# Shaping a nanobody against Dictyostelium glutamine synthetase

The starting design is a 123-residue nanobody that the modelling cannot place reliably on its target, type-1 glutamine synthetase 1 (glnA1) from Dictyostelium discoideum.

Target sequence: PRNSLQRAIDRLKNKFGISLKGSFEEEFYLIKKGDNNNSSVASLLNSIEKLDHGTFANYHSLDCYGDILEKITNALEEQGLPIEQLLSESGSGQFEITIDYTDIMEACDRHIIVRQTINSIASYNGYIATFIPKPFDGLVGSGCHAHLSLWDTNDSNLTPDANGECGLSLVNQFFIGGLLKHSKSLTALFNTTPNSYKRLKPFYWSGCNVSWGLDNKESFIRIPSSPFSATDGCSNFEIKTIDHTSNPYLAMAGIIHAGFDGIENSIAPPPPTSLFDQSVLNNQLIPSNFEDAIQSLKENHYLCENIGNDISNAFIHVKLAENKILKELSDDDQILKLLELF

Starting nanobody: QLQLVESGGGLVQAGGSLRLSCTASGFTYTMGWFRQGPGKEREFVASISRRGGSTYYADSVKGRFTISRDNAKNTLYLQMNSLKSEDTAVYYCAASIIYYGSHLWSEGDYDYWGKGTRVTVSS

A model of the two together, with the target as the first chain:
């Protein structure tokens, strides 16, 4: 998989002189190992302090978890990982950490280290860290959002254009057009368990609409704005649907080949949408289950061939078998099984 | 719900020293001091990370002011030496509940504020 990503990187660079930089937003829950043995989903949920209130609830979560969060941030910094920020998310006991962006291969390598570090520090200190996409039905899901930008051989950011749609350059718009064209197939690479699809619902800010737009949290591609967007354009774009069940190297290889297709064939994305636009309610959606997503990937000979037919076949075969096993479990037993993995 | 309570303000002669304290009711990440002089907008003075290893000062106070904190007591300090009449202001304690890897010098970076303590430097 890492070699498949390297081939994708080389392909984009050799043909267009473009390289990709990015980072991941790592969302996760911290669950205190308790006297309750943590043998059921209900006992796991009881170990989490819920956030029902705005600013007050956010401070309460920080007050309860401050020591473990400090140990996590210290460990990441000691490993040379330049933390951009760590914050309490909307879910009770849910946090997000973001590392500074870098070359995309290194970003993927850092993603692995971040997850390993969080898991190790949590476990050593009496916690379980979980990256399961939807561990608790009543709480918000956990994503692994990717922020990406396109750069030229002179290390200049090609993504922004203040005069372009949503503050983006034409080449980046074509990249997004390719991503949207391939979005259903990419979903199989991004969201690889039945649990993933419990998170991917309209109005959950998961990005399940096949659309893009400025600050649109319901779109597959969100364009973050800044105070400088009007004069400088928007510096990056965000893929919202990715979760921690994905292999980051395969997911990113798929992203690059999809974007490559967009640039090579000048595929314009559809008009952007806004969160308040009624058309968001009627937008096409990504697949609602893994079997439909994987079927789209199987039929996408372009992505499968460029990723590597042997790698794509192995991925499809293994993930279908894994999904079959998981689907035979109760919802609670799925969570307990996934807790061993994510 | 986090409360920040400043103390230690008062009247001091130019060239003198004063130490401000700010007690937080609980856990914080970056803490900082801001000040508002007569007829002026509130301005950044100094900030310190939770571990104390990253400190930053406004140019106007570098070398004269020292920020520090004691996390066991949830207390932030500002040692102000070689005070000038320009330092006359209400000094505000501020705290962030978001961890940032970069310096926080803008008012918008801080989530909670104290009521302020007055420092008057007589000439």
């Amino acid at each position: 998989p890492r070699n498949s990503l390297q081939r994708a990187i080389d392909r984009l660079k050799n043909k267009f002189g473009i390289s990709l930089k990015g980072s991941f937003e790592e969302e996760f829950y911290l669950i205190k190992k308790g006297d309750n043995n943590n043998s059921s989903v209900a006992s796991l949920l009881n170990s989490i302090e819920k956030l029902d209130h705005g600013t007050f609830a956010n401070y309460h979560s920080l007050d309860c978890y401050g020591d473990i969060l400090e140990k996590i941030t210290n460990a990441l910094e000691e490993q040379g990982l330049p933390i951009e920020q760590l914050l309490s998310e909307s879910g009770s006991g849910q946090f997000e950490i973001t590392i500074d962006y870098t070359d995309i291969m290194e970003a993927c390598d850092r993603h692995i280290i971040v997850r390993q570090t969080i898991n190790s520090i949590a476990s050593y200190n009496g916690y379980i860290a979980t990256f399961i996409p939807k561990p608790f039905d009543g709480l918000v899901g956990s994503g692994c959002h990717a922020h990406l930008s396109l750069w030229d051989t002179n290390d200049s950011n090609l993504t922004p254009d203040a005069n372009g749609e949503c503050g983006l350059s034409l080449v980046n718009q074509f990249f997004i057009g390719g991503l949207l064209k391939h979005s259903k197939s990419l979903t199989a690479l991004f969201n690889t368990t039945p649990n993933s699809y419990k998170r991917l619902k309209p109005f959950y800010w998961s990005g399940c609409n096949v659309s893009w737009g400025l600050d649109n949290k319901e779109s597959f591609i969100r364009i973050p704005s800044s105070p400088f967007s009007a004069t400088d354009g928007c510096s990056n774009f965000e893929i919202k649907t990715i979760d921690h069940t994905s292999n980051p190297y395969l997911a990113m290889a798929g992203i690059i080949h999809a974007g490559f297709d967009g640039i090579e064939n000048s595929i314009a994305p559809p008009p952007p949408t806004s969160l308040f636009d009624q058309s968001v309610l009627n937008n096409q959606l990504i697949p609602s289950n893994f079997e439909d997503a994987i079927q789209s990937l199987k039929e996408n000979h372009y992505l499968c061939e460029n990723i590597g037919n042997d790698i794509s076949n192995a991925f499809i075969h293994v993930k279908l078998a894994e999904n079959k096993i998981l689907k035979e479990l109760s919802d609670d037993d799925q969570i307990l099984k996934l807790l061993e993995l994510f | 719900q986090l409360q920040l309570v400043e103390s230690g303000g008062g009247l001091v002669q130019a060239g003198g020293s004063l130490r401000l304290s700010c007690t937080a009711s609980g856990f914080t990440y970056t803490m900082g001091w801001f000040r508002q002089g007569p007829g002026k907008e509130r301005e950044f003075v100094a900030s310190i990370s939770r571990r104390g290893g990253s400190t930053y000062y406004a140019d106007s106070v570098k070398g004269r002011f020292t920020i520090s904190r004691d996390n066991a007591k949830n207390t932030l300090y500002l040692q102000m030496n070689s005070l000038k009449s320009e330092d006359t202001a209400v000094y505000y304690c501020a705290a962030s509940i978001i961890y940032y890897g970069s310096h926080l010098w803008s008012e918008g970076d801080y989530d909670y504020w104290g009521k302020g303590t007055r420092v008057t430097v007589s000439s």

Every structure, gain, loss and neutral effect here is computed rather than measured. Numbering runs sequentially along each chain and follows no antibody scheme. Each variant is built on the working design, the best one so far, and compared with it.

## Variant 1

Q: The binder mutations are G to R at position 101 and Y to N at position 112, neither with reliable starting contacts. Would this variant lose grip on the target?

A: Yes, its predicted grip would loosen. Its placement stays uncertain, so contacts cannot say why.

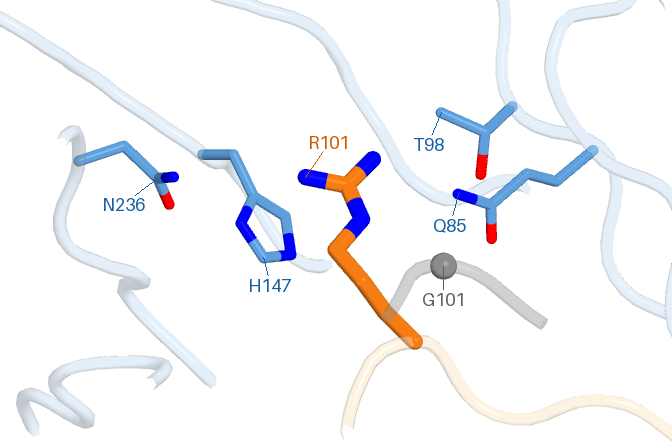
G to R at position 101, with the old binder overlaid on the new pose: old side chain gray, new one orange, and target Q85, T98, H147 and N236 blue. Only one of the repeated predictions is pictured each time, with dashes for its possible hydrogen bonds; only those that persist from model to model count as bonds in the text.

## Variant 2

Q: The still unplaced binder takes Y to F at position 29, R to S at position 51 and Y to F at position 112. Is it a weaker or stronger partner?

A: Weaker, the prediction suggests. Again, no dependable pose offers an explanation.

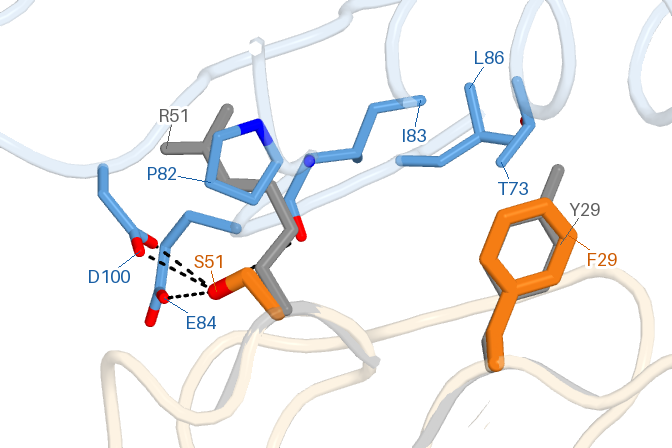
R to S at position 51 and Y to F at position 29, old binder overlaid, near target T73, I83 and E84.

## Variant 3

Q: Comment on whether Y to F at position 29, R to S at position 51 and I to V at position 98 together favour or disfavour binding. None has established contacts.

A: They are predicted to do neither. The pose remains unresolved, and the starting design stays.

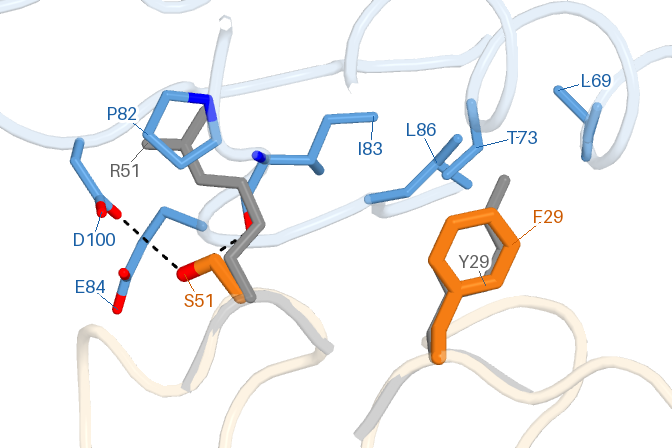
R to S at position 51 and Y to F at position 29, old binder overlaid, near target L69, T73 and L86.

## Variant 4

Q: Does combining R to S at position 51, I to V at position 98 and S to R at position 102 improve the unplaced nanobody's binding?

A: Yes, predicted binding improves, and this becomes the working design. A credible pose emerges, with binder V98 against target L87, while S51 and R102 make no lasting contact. The smaller valine may fit better, but variant 3 also carries it without benefit, so no single mutation earns the credit.

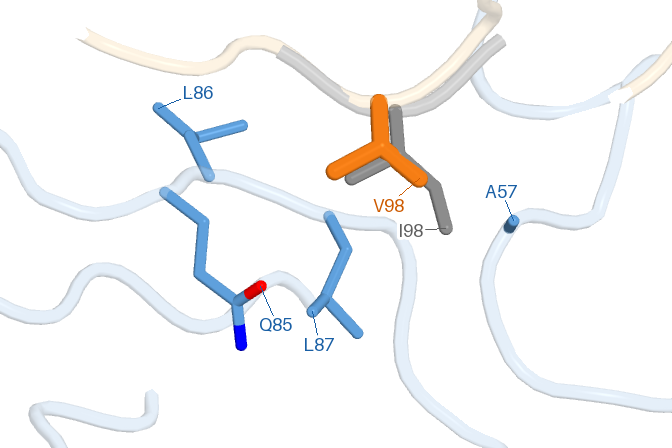
I to V at position 98, with target A57, Q85, L86 and L87.

## Variant 5

Q: Binder I97 rests against target A57, Y59 and L62. Would I to Y at position 97 cost the nanobody grip?

A: Yes, its modelled grip would loosen. The binder sits differently, with Y97 touching target G66 and hydrogen bonding to its backbone. Tyrosine is probably too bulky for the hydrophobic patch that isoleucine occupies.

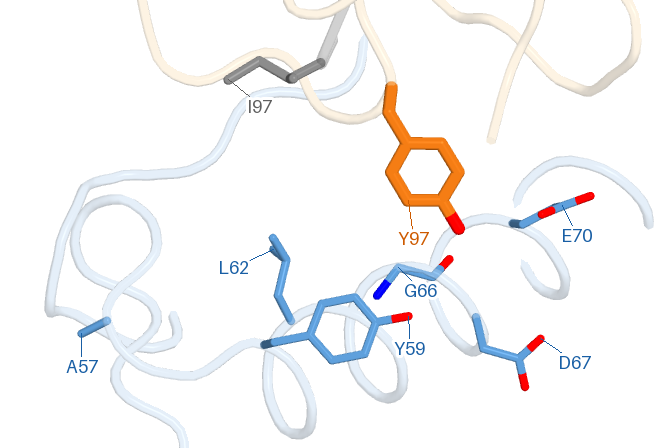
I to Y at position 97, with target A57, Y59, L62 and G66.

## Variant 6

Q: Binder Y99 lies against target T73 and I83, hydrogen bonds to E77 and pairs backbones with L86. Does Y to N at position 99 make a weaker or stronger partner?

A: Weaker, by prediction, and the pose becomes unreliable. Asparagine is likely too short to cover those residues and reach the glutamate.

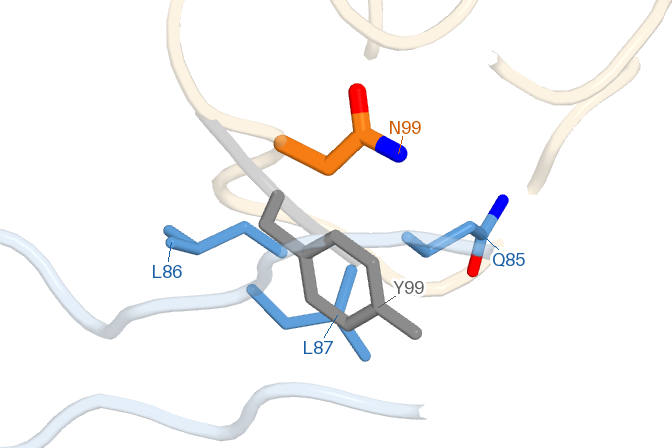
Y to N at position 99, old binder overlaid, near target Q85, L86 and L87.

## Variant 7

Q: Binder V98 contacts target L87, while R102 and D109 have no consistent partners. Do V to T at position 98, R to S at position 102 and D to A at position 109 favour or disfavour binding?

A: They probably disfavour it, according to the model. The pose shifts, although T98 still meets L87. A polar hydroxyl may suit leucine less than a methyl does, but the other mutations could also matter.

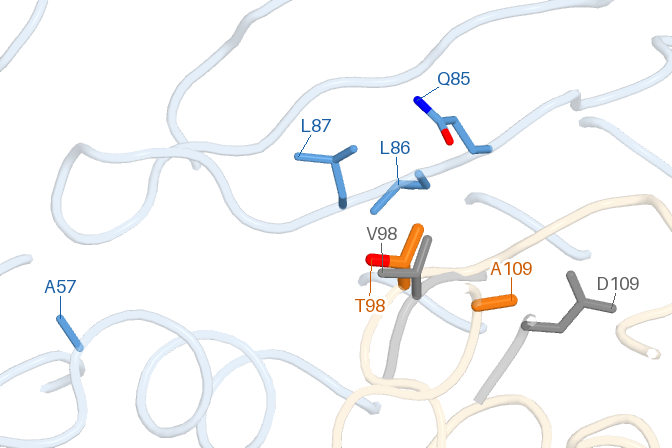
V to T at position 98 and D to A at position 109, with target A57, Q85, L86 and L87.

## Variant 8

Q: Binder W105 makes no stable contact with the target. Does W to Y at position 105 improve binding?

A: Yes, slightly, in the prediction, and the mutation is kept. Y105 has no regular partner either, so contacts leave this small gain unexplained.

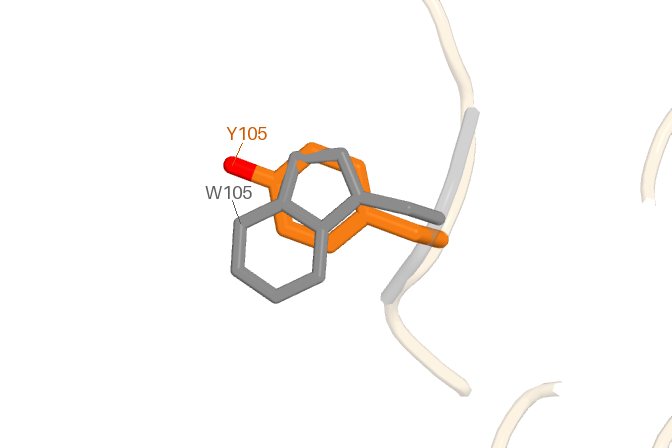
W to Y at position 105, with no target residue near enough to draw.

## Variant 9

Q: Binder V98 sits against target L87, and Y112 grazes target Y59. With V to Y at position 98 and Y to W at position 112, would the nanobody lose grip?

A: Yes, its computed grip would loosen, and it loses its defined pose. Both side chains grow, so crowding at either site is plausible.

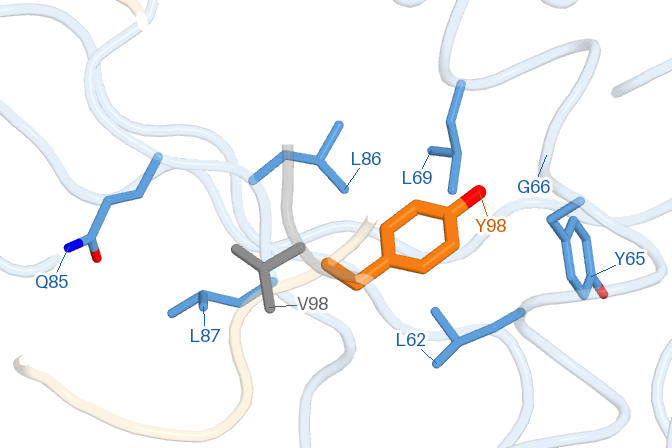
V to Y at position 98, with target L62, Y65, L69 and L87.

## Variant 10

Q: Binder G26 skims target Y59 and D63, and Y29 leans on target L62. Do G to R at position 26 and Y to W at position 29 make a weaker or stronger partner?

A: Stronger, it appears from the model, and both join the working design. R26 lies against target D63 in a salt bridge, while W29 covers target L69 and E70. Binder F27 loses its backbone hydrogen bond to target Y59. The charge pairing, the broader ring or both may outweigh that loss.

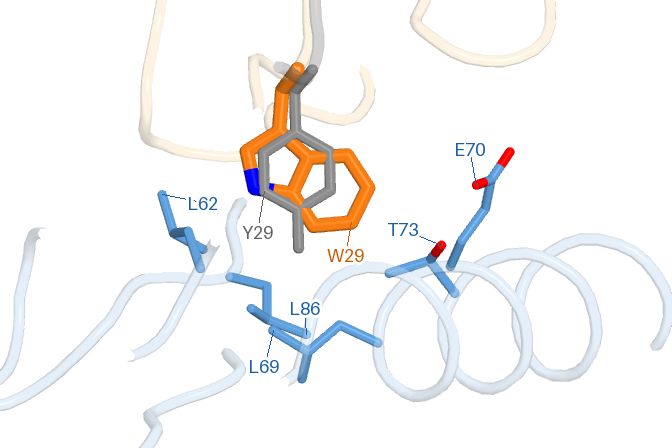
Y to W at position 29, with target L62, L69 and E70.

## Variant 11

Q: Binder R26 forms that salt bridge with target D63, while Y105 lacks a persistent contact. Comment on whether R to G at position 26 with Y to T at position 105 favours or disfavours binding.

A: The pair greatly favours predicted binding and is carried forward. G26 only brushes target Y59 and D63, T105 finds no steady partner, and binder Q1 loses contact with Y59. However, binder F27 regains its backbone hydrogen bond to Y59, and W29 now also reaches target L62. Glycine may let the loop settle in a way worth more than the salt bridge, though T105 could contribute too.

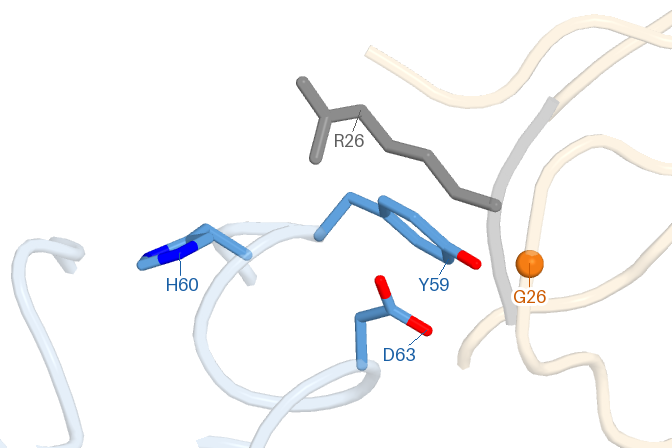
R to G at position 26, with target Y59, H60 and D63.

## Variant 12

Q: Binder T28 has no sustained contact with the target. Does T to I at position 28 improve binding?

A: No, it makes predicted binding worse. I28 is likewise unengaged, and binder G26 gains a backbone hydrogen bond to target Y59. These contacts do not account for the decline.

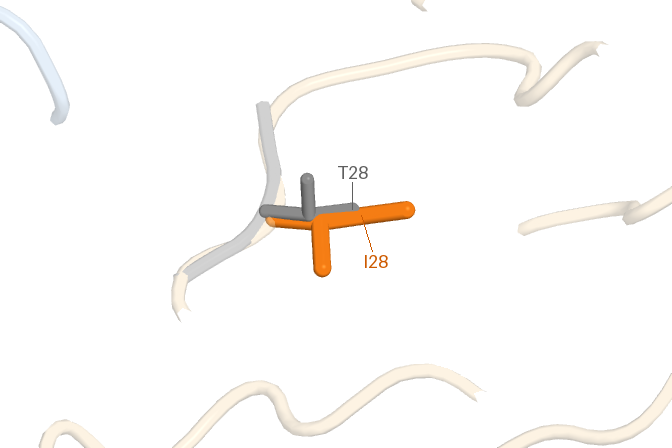
T to I at position 28, with no target residue close enough to show.

## Variant 13

Q: Binder Y99 nestles against target T73, I83 and L86, hydrogen bonding to E77 and, backbone to backbone, to L86. Would Y to S at position 99 loosen the nanobody's grip?

A: Yes, its predicted grip would loosen sharply, leaving no trustworthy pose. Serine keeps a hydroxyl but, like asparagine, lacks the ring and reach that seem to anchor this position.

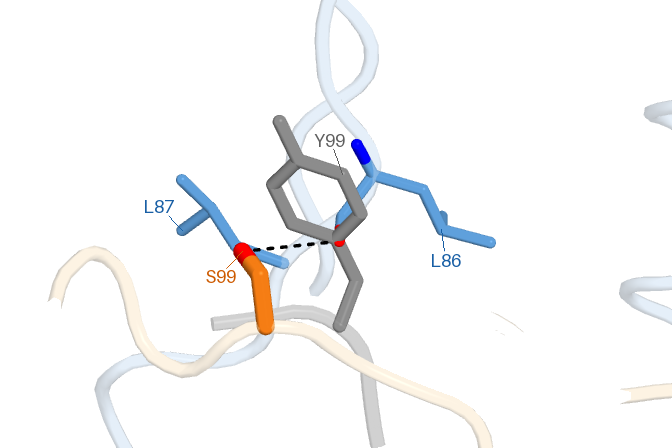
Y to S at position 99, old binder overlaid, near target L86 and L87.

## Variant 14

Q: Binder G26 lightly touches target Y59 and D63, V98 meets target L87, and Y99 engages target T73, E77, I83 and L86. Do G to V at position 26, V to Y at position 98 and Y to W at position 99 make a weaker or stronger partner?

A: Far weaker, the model indicates, with no reliable placement. Valine may restrict the loop, Y98 may crowd the interface, and tryptophan lacks the hydroxyl for E77. Their effects cannot be separated.

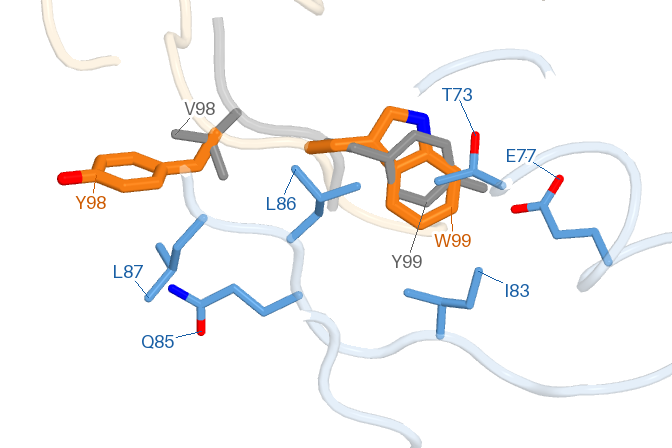
Y to W at position 99 and V to Y at position 98, with target T73, E77, I83 and L87.

## The resulting design

Variant 11 is the best overall, with a confident interface and far better predicted binding than the start. It carries Y to W at position 29, R to S at position 51, I to V at position 98, S to R at position 102 and W to T at position 105.

Final sequence: QLQLVESGGGLVQAGGSLRLSCTASGFTWTMGWFRQGPGKEREFVASISRSGGSTYYADSVKGRFTISRDNAKNTLYLQMNSLKSEDTAVYYCAASIVYYGRHLTSEGDYDYWGKGTRVTVSS

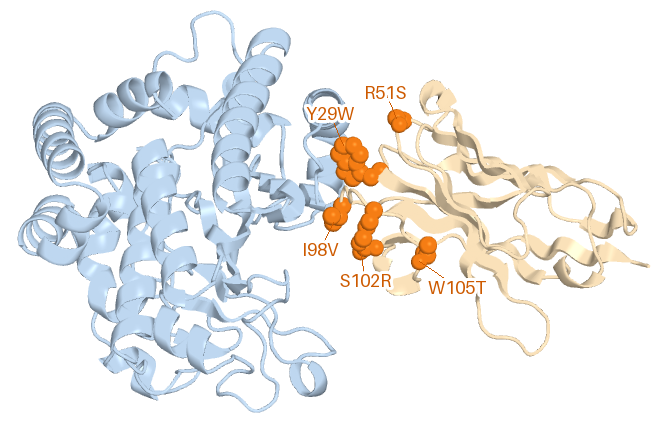
The final complex, with the target pale blue, the binder pale orange and side chains that differ from the start as orange spheres.

## What this target wants

The predictions favour a binder spanning the target's helical face and neighbouring strand. The clearest preference is tyrosine at binder position 99, its ring against target T73, I83 and L86 and its hydroxyl reaching E77. Nearby, compact, nonpolar V98 meets target L87, and Y100 rests on target Q85. Backbone hydrogen bonds join binder Y99 to target L86, and binder G101 to target I83 and E84.

On the helical face, the favoured design uses aliphatic I97 against target Y59 and L62, with binder L2 also on Y59. Aromatic F27 covers target L62 and G66, its backbone bonding to Y59 and D63. Binder W29 spans target L62, L69 and E70, and positively charged R50 pairs with E70. Glycine at binder position 26 appears to help its loop fit.

The predictions argue against short polar residues at 99, tyrosine at 97 and isoleucine at 28, and less certainly against bulky or polar residues at 98. An extra salt bridge or hydrogen bond does not guarantee better predicted binding, so each needs weighing against the fit of the whole loop.